The binder covers a largely hydrophobic surface of the transcriptional regulator MraZ from Eubacteriales, formed by several helices, their neighbouring strands and loops, and the C-terminal tail. The starting design is a helical minibinder of 64 residues. All structures and effects described here come from computation, not from measurement.

Target sequence: MFIGTYQHNIDAKGRVIIPAKFREELGDSFYVTKGLNNCLFVLSAEQWSLFLEKLSSQPISKATNIARFFCAGAAEAVPNAQGRVLIPDTLRKYANLDKDVTVIGSGNRVEIWNTDSWNDYLSAQNQSSILDAMELLGI

Starting binder sequence: SEEEEESLTEEEVEEGIVLLRVLAPDEVVRRIRRRARSRRRLAYFARIYLRAQFGDPVEAIRRQ

The two are predicted to dock like this:
């Protein structure tokens, strides 16, 4: 279970710190891929395997675009001694990672955001759509 | 809305259902499936949930 918001930077080599609390659950290696809203998803090896299993269980004609979106640019990440992971250039460009980075836990995964994009996302959140989802789920 | 549900194309219906199954926790999927009586309704409910979580994920994937 990943919880919390952490403010960091991307360094000149394209590395981002993954908080130690997240690394405890992510393990010694994990996967980084395109996320939704131009962020990156960070998944443990177990969560990545489960995600691939779910994708492979869908009809190919319906899952092709989704599989391309998440899998084509995915990379295995191994943190260095300081907990930094290299973000490949294609993923850095997709998520616009060039300075301030926000790393969050969103339950079963970690997400990496450009900090301005994260703040814009929070400002644009529609309370009505959140309430609609809560009613749908019975909470 | 009922208008939004009716306006979904077959492709949007399928993409929404696939996205729900791969992105949402199993308990969320079960709760939404219990409330949806049709595939189209399921896709509409999926979009409500996914929009709350991610904004407009179907649009983002289509732009790739």
């Amino acid at each position: 279970m990943f919880i919390g918001t952490y403010q960091h930077n991307i360094d000149a080599k394209g590395r981002v710190i993954i908080p130690a609390k997240f690394r405890e659950e992510l393990g010694d290696s994990f996967y980084v891929t395109k996320g939704l809203n131009n962020c990156l998803f960070v998944l443990s090896a177990e969560q990545w395997s489960l995600f691939l299993e779910k994708l492979s269980s869908q009809p190919i004609s319906k899952a092709t675009n989704i599989a391309r979106f998440f899998c084509a640019g995915a990379a295995e990440a191994v943190p260095n001694a300081q907990g930094r992971v290299l973000i490949p250039d294609t993923l850095r460009k997709y998520a616009n990672l060039d300075k301030d980075v926000t790393v969050i836990g969103s339950g079963n995964r970690v997400e990496i955001w450009n900090t301005d994009s994260w703040n814009d996302y929070l400002s644009a959140q529609n309370q009505s759509s959140i309430l609609d989802a809560m009613e749908l789920l019975g909470i | 809305s009922e208008e939004e549900e009716e306006s979904l194309t077959e492709e949007e219906v399928e993409e929404g259902i696939v996205l729900l199954r791969v992105l949402a926790p199993d308990e969320v999927v079960r709760r939404i499936r219990r409330r949806a009586r049709s595939r189209r309704r399921l896709a509409y409910f999926a979009r409500i949930y996914l929009r709350a979580q991610f904004g407009d994920p179907v649009e983002a994937i289509r732009r790739q």

Each mutant is compared with the parent sequence, meaning the best design up to that point. The first carries p.Glu11Asp in the binder's second helix, where the glutamate only grazes target Asn65. Predicted affinity is essentially unchanged. The shorter aspartate finds no stable partner, so there appears to be little lost or gained, and the starting design remains the parent sequence.

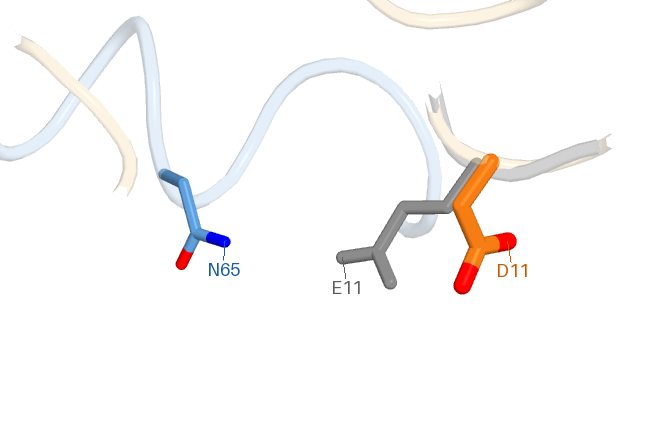
The p.Glu11Asp swap near target Asn65, with the old side chain in gray, the new one in orange and target residues in blue. In every panel, a dashed line is a polar contact in that particular model; the text goes by what most predictions agree on, which may be fewer bonds.

The double mutant p.Arg35Tyr/p.Ile61Val alters two separate regions. Binder Arg35, in the third helix, hydrogen-bonds to the backbone of target Glu135 and Leu136, while Ile61, in the fifth, rests against target Leu36 and Phe69. The pair is predicted to diminish binding and is dropped. The mutant cannot be placed on the target with confidence. Tyrosine lacks arginine's flexible reach and valine offers less hydrophobic surface, but either swap could be responsible.

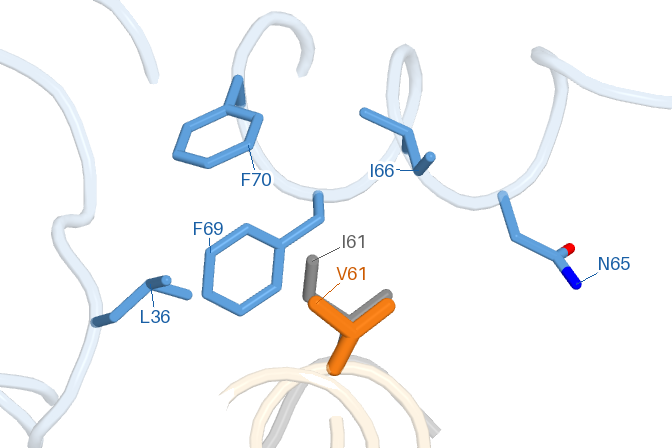
The p.Ile61Val swap among target Leu36, Asn65, Ile66, Phe69 and Phe70.

In the loop after the fourth helix, p.Gly55Asn replaces a glycine that lies just within reach of target Asn37 and Tyr121. By the model, this mutant is about as likely to bind as the parent sequence, which is retained. Asparagine touches the same two residues just as lightly, suggesting that its amide adds little here.

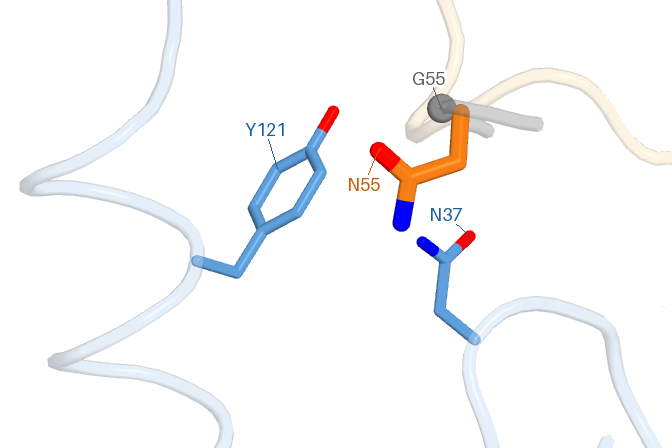
The p.Gly55Asn swap beside target Asn37 and Tyr121.

The swap p.Ala60Gln lengthens a fifth-helix residue that only brushes target Phe69. Predicted affinity rises, and the mutant becomes the parent sequence. Gln60 lies against target Leu36 and Asn37 and hydrogen-bonds to both the backbone and the side chain of Asn37. The gain probably comes from reaching polar groups that alanine can neither touch nor pair with.

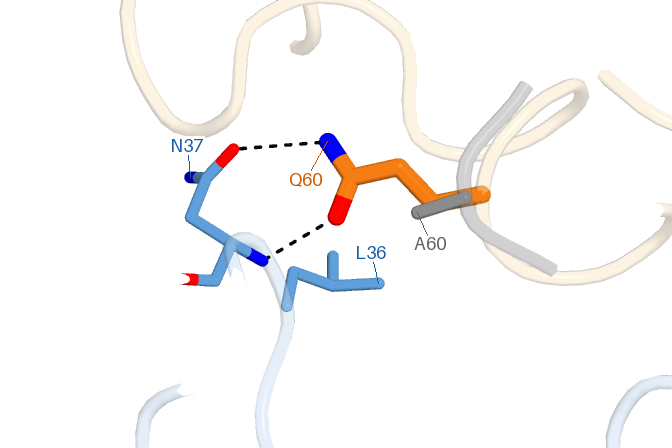
The p.Ala60Gln swap with target Leu36 and Asn37.

Binder Val18, in the second helix, contacts target Gln58 and Ile66, and p.Val18Ser makes it small and polar. The swap leaves predicted binding much as it was and is not adopted. Serine hydrogen-bonds to target Gln58 and touches Lys62, while binder Glu11 gains a salt bridge to that lysine. These polar contacts may offset the lost packing against target Ile66.

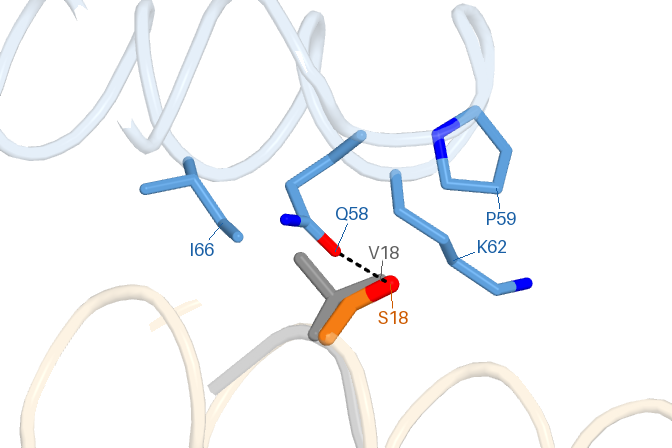
The p.Val18Ser swap amid target Gln58, Pro59, Lys62 and Ile66.

In the fourth helix, p.Phe54Leu exchanges a ring that sits against target Leu36 and Arg109, at a position whose backbone hydrogen-bonds to target Asn37. The model finds this mutant less likely to bind, so phenylalanine stays. Leucine preserves the backbone bond and the Leu36 contact but does not reach Arg109. A broad aromatic face seems to fill this site better than a smaller aliphatic group.

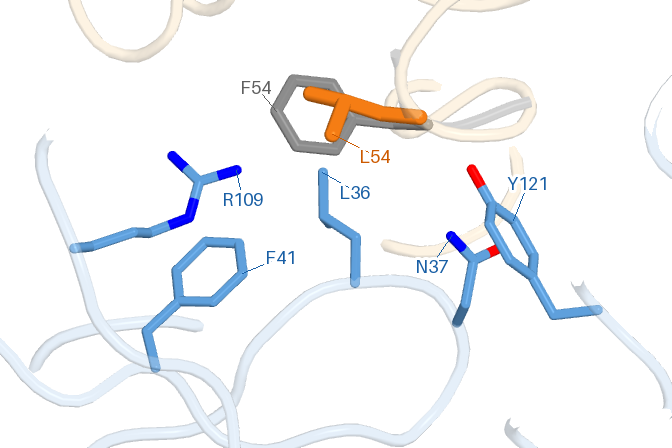
The p.Phe54Leu swap with target Leu36, Asn37, Phe41, Arg109 and Tyr121.

The mutant p.Val18Ile/p.Leu19Gln changes adjacent second-helix residues that both touch target Ile66, with Val18 also meeting target Gln58. Predicted affinity falls, and neither swap is kept. Ile18 now lies against target Gln58 and Lys62, and Gln19 hardly meets Ile66. Loss of hydrophobic cover over Ile66 is a plausible cause, although the two swaps cannot be assessed separately.

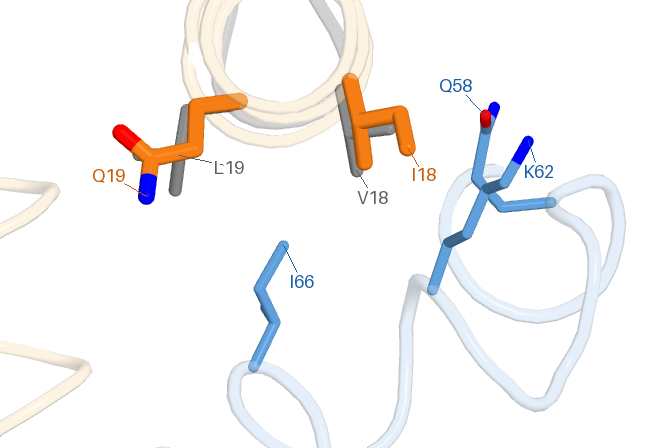
The p.Val18Ile/p.Leu19Gln swaps near target Gln58, Lys62 and Ile66.

In p.Glu11Asp/p.Pro57Ala, the glutamate being replaced has no lasting target contact, and the proline, in the fifth helix, leans on target Leu36. Together the swaps are predicted to boost binding, and both enter the parent sequence. Asp11 forms a salt bridge with target Lys62, Ala57 only skims Leu36, and binder Val28 and Arg31 settle against target Ile139. The new charge pair may help, as may a less constrained helix. Because p.Glu11Asp alone was neutral in an earlier background and p.Pro57Ala is not tested alone, neither can take the credit.

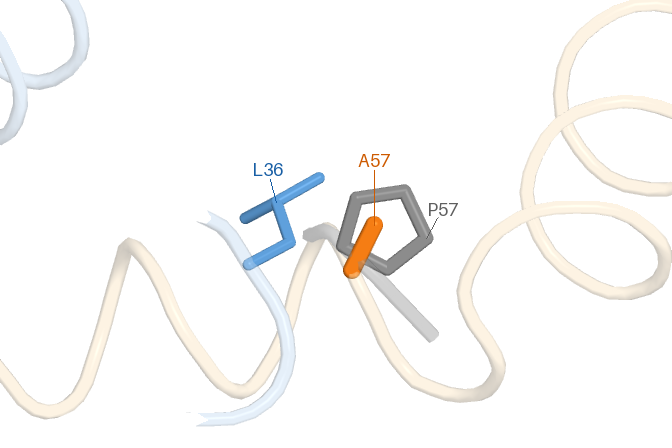
The p.Pro57Ala swap next to target Leu36.

Binder Phe45, in the fourth helix, rests on target Leu137 and is replaced in p.Phe45Leu. Predicted affinity holds steady, and the parent sequence stands. Leucine contacts both Leu136 and Leu137 of the target, which suggests that this position can do its hydrophobic work without a ring.

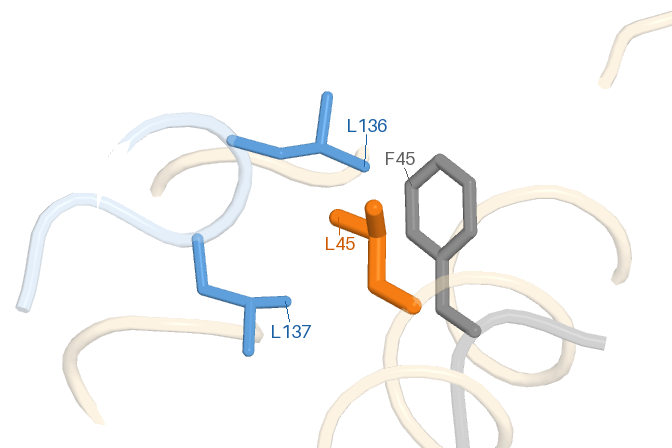
The p.Phe45Leu swap against target Leu136 and Leu137.

The swap p.Gln53Gly removes the side chain of a fourth-helix residue whose backbone hydrogen-bonds to target Tyr121. It is predicted to diminish binding and is not carried forward. The backbone bond survives, so the direct contact does not explain the result. Glycine may loosen the helix, and elsewhere binder Leu23 and Gln60 lose their packing against target Phe70 and Asn37, respectively.

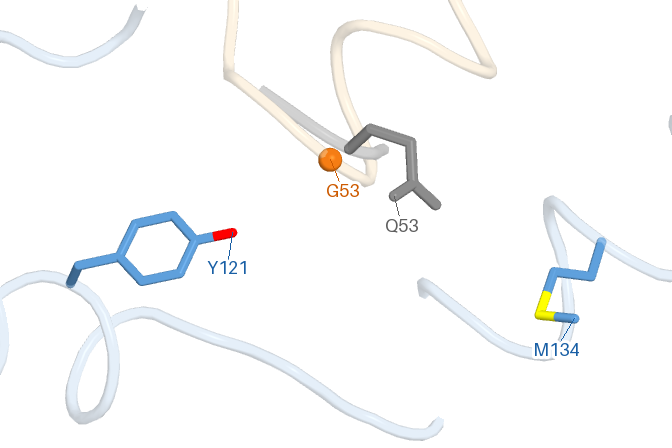
The p.Gln53Gly swap near target Tyr121 and Met134.

In the third helix, p.Arg31Ser shortens a residue that lies along target Ile139. The model rates the mutant about as likely to bind as the parent sequence, and arginine is retained. Serine makes only glancing contact with target Leu137, Gly138 and Ile139, implying that the long side chain contributes little.

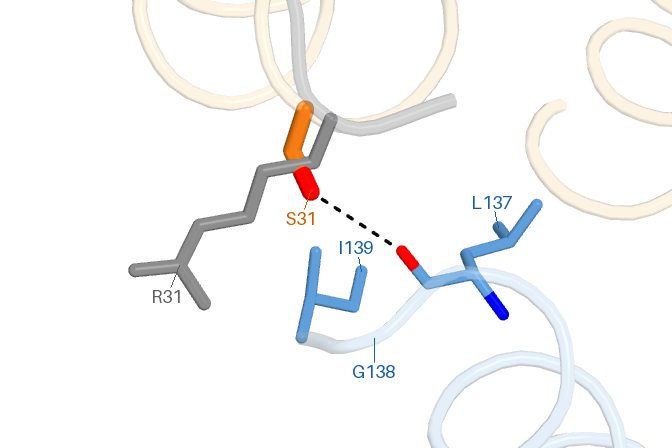
The p.Arg31Ser swap by target Leu137, Gly138 and Ile139.

With p.Phe54Gln, a polar amide replaces the binder ring that contacts target Leu36 and Arg109. Predicted affinity falls sharply, and the swap is discarded. Like leucine, glutamine keeps the Leu36 contact and the backbone bond to target Asn37 but loses Arg109. Beyond lacking the ring, it probably pays a cost for placing polar atoms beside a hydrophobic surface.

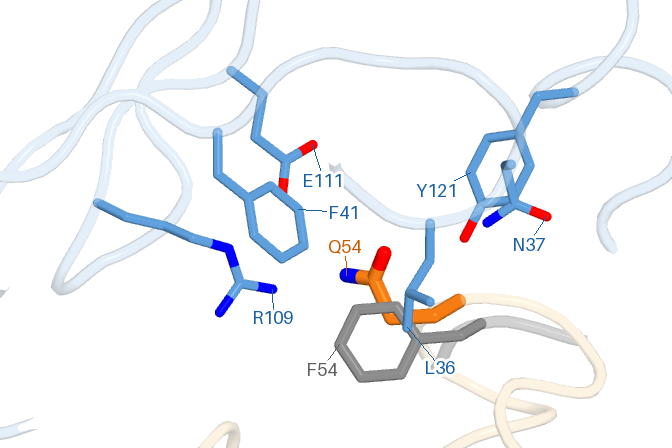
The p.Phe54Gln swap with target Leu36, Asn37, Phe41, Arg109, Glu111 and Tyr121.

The swap p.Gln60Val removes the binder amide that hydrogen-bonds to target Asn37 and lies against Leu36. It has no appreciable effect on predicted binding, and glutamine stays in the parent sequence. Valine gives up the hydrogen bonds and packs against target Phe69 instead. Position 60 thus appears to have two useful options, a polar contact with the loop or a hydrophobic one with the nearby helix.

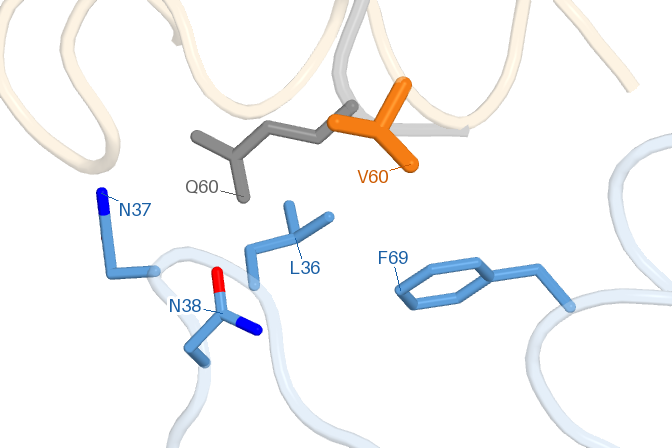
The p.Gln60Val swap among target Leu36, Asn37, Asn38 and Phe69.

Binder Ile48 sits against target Ala133 and Leu137 from within the fourth helix, and p.Ile48Pro puts proline in its place. By the model, the mutant is far less likely to bind, and it is set aside. No reliable bound arrangement emerges. Proline cannot donate a helical backbone hydrogen bond, so it probably distorts the helix as well as removing the isoleucine's packing.

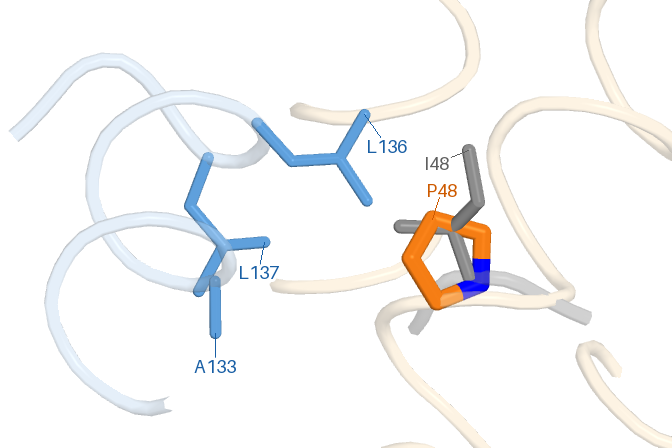
The p.Ile48Pro swap near target Ala133, Leu136 and Leu137.

The swap p.Phe54Leu recurs, now in the parent sequence containing Asp11 and Ala57, where the ring still touches target Leu36 and Arg109. Here it is predicted to diminish binding greatly, and again it is not kept. Leucine once more holds Leu36 and the backbone bond to target Asn37 while losing Arg109, and binder Val28 and Arg31 leave target Ile139. The same direction of effect in two backgrounds supports a preference for the aromatic ring.

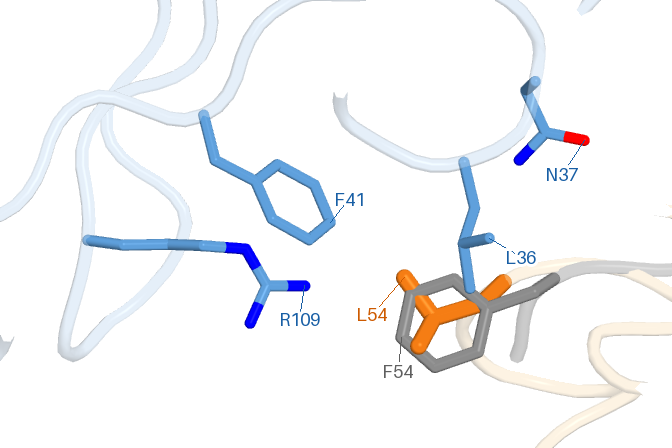
The p.Phe54Leu swap with target Leu36, Asn37, Phe41 and Arg109.

In p.Gln60His, an imidazole replaces the binder glutamine that engages target Leu36 and Asn37. Predicted affinity falls, leaving the parent sequence unchanged. Histidine makes no persistent target contact, and the salt bridge from binder Asp11 to target Lys62 also disappears. Much like the original alanine, it seems to secure neither glutamine's hydrogen bonds nor valine's packing.

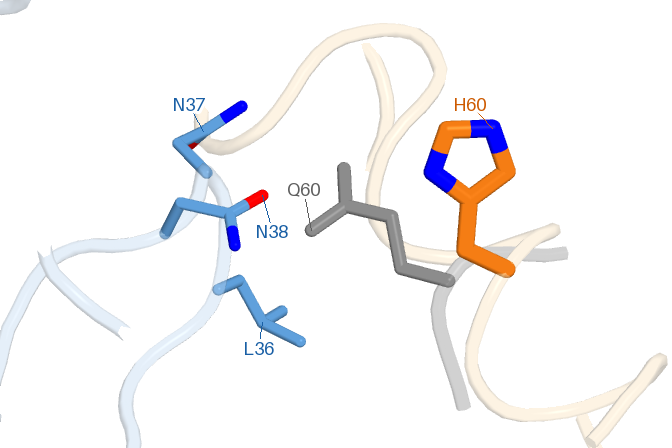
The p.Gln60His swap near target Leu36, Asn37 and Asn38.

The swap p.Val28Ile adds one carbon to a third-helix residue that touches target Ile139. The mutant is more likely to bind, by the model, and takes over as the parent sequence. Isoleucine keeps the same partner, and binder Phe45 gains a contact with target Leu136. Fuller hydrophobic packing against the target's C-terminus is a reasonable inference, though several other contacts shift too.

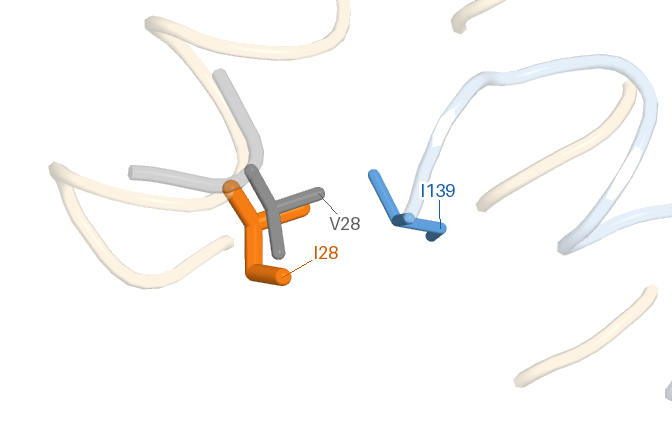
The p.Val28Ile swap against target Ile139.

Binder Glu14, in the second helix, lies against target Lys62 and forms a salt bridge with it. The swap p.Glu14Gln removes its charge while preserving its size. Predicted affinity falls, and glutamate is retained. Gln14 still touches the lysine but cannot form the salt bridge, which points to the negative charge as the useful feature.

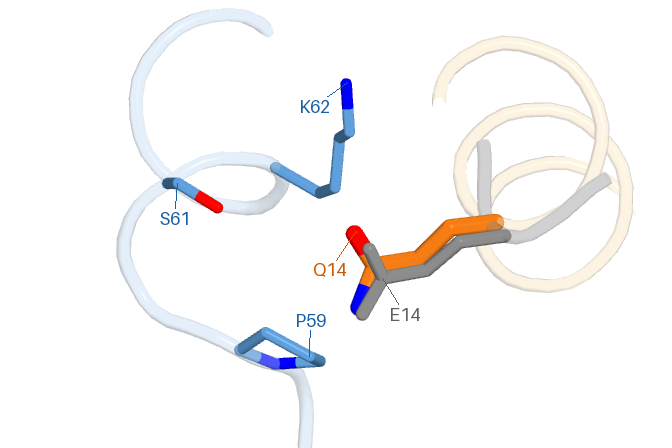
The p.Glu14Gln swap near target Pro59, Ser61 and Lys62.

In p.Ile48Leu, an isomer replaces the binder isoleucine that contacts target Ala133 and Leu137. The swap is predicted to diminish binding severely and is not adopted. Leucine loses both partners and meets target Leu136 instead, while binder Arg31 and Tyr49 lose touch with target Ile139. Since leucine suits helices and is similarly hydrophobic, side-chain shape is the likely explanation.

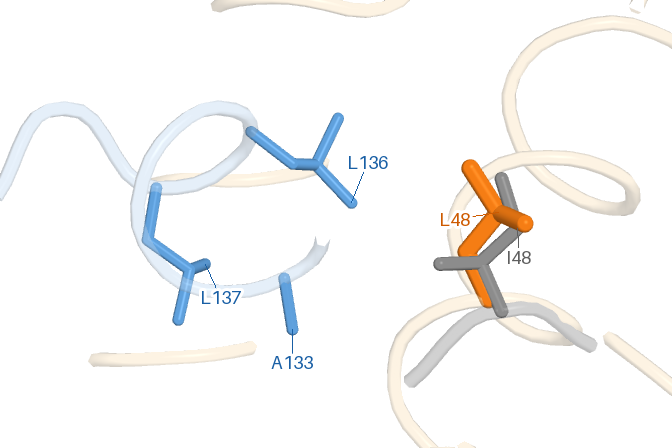
The p.Ile48Leu swap with target Ala133, Leu136 and Leu137.

The best design overall carries p.Glu11Asp/p.Val28Ile/p.Pro57Ala/p.Ala60Gln. Its interface is modelled with confidence, and its predicted affinity is far above that of the starting design.

Final binder sequence: SEEEEESLTEDEVEEGIVLLRVLAPDEIVRRIRRRARSRRRLAYFARIYLRAQFGDAVEQIRRQ

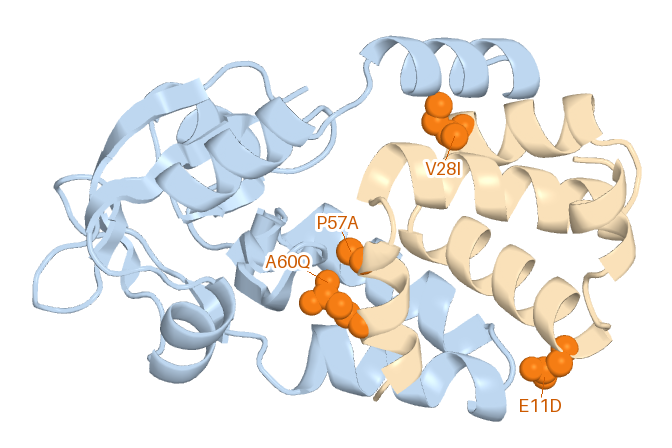
The whole final complex, with the target in pale blue, the binder in pale orange and the side chains that differ from the start as orange spheres.

The predictions favor a binder that fits the target's hydrophobic patches closely, with binder positions 48 and 54 the most sensitive of those tested. Position 48 calls for isoleucine against target Ala133 and Leu137. Position 54 calls for phenylalanine over target Leu36, although its contact with target Arg109 is absent from the final complex and may not be the reason. Isoleucine is preferred to valine at position 28, against target Ile139. Position 60 takes either glutamine, which in the final complex hydrogen-bonds to target Asn37, Asn38 and Tyr94, or valine, which packs on target Phe69. Near target Lys62, the predictions favor an acid at position 14, with Asp11 supplying another salt bridge.

Binder positions 18, 31, 45 and 55 each tolerate the single swap tried. Leu19, Arg35 and Ile61 are worth keeping, though they are changed only in double mutants. The predictions argue against proline or leucine at position 48, leucine or glutamine at 54, glycine at 53, histidine at 60 and loss of the charge at 14.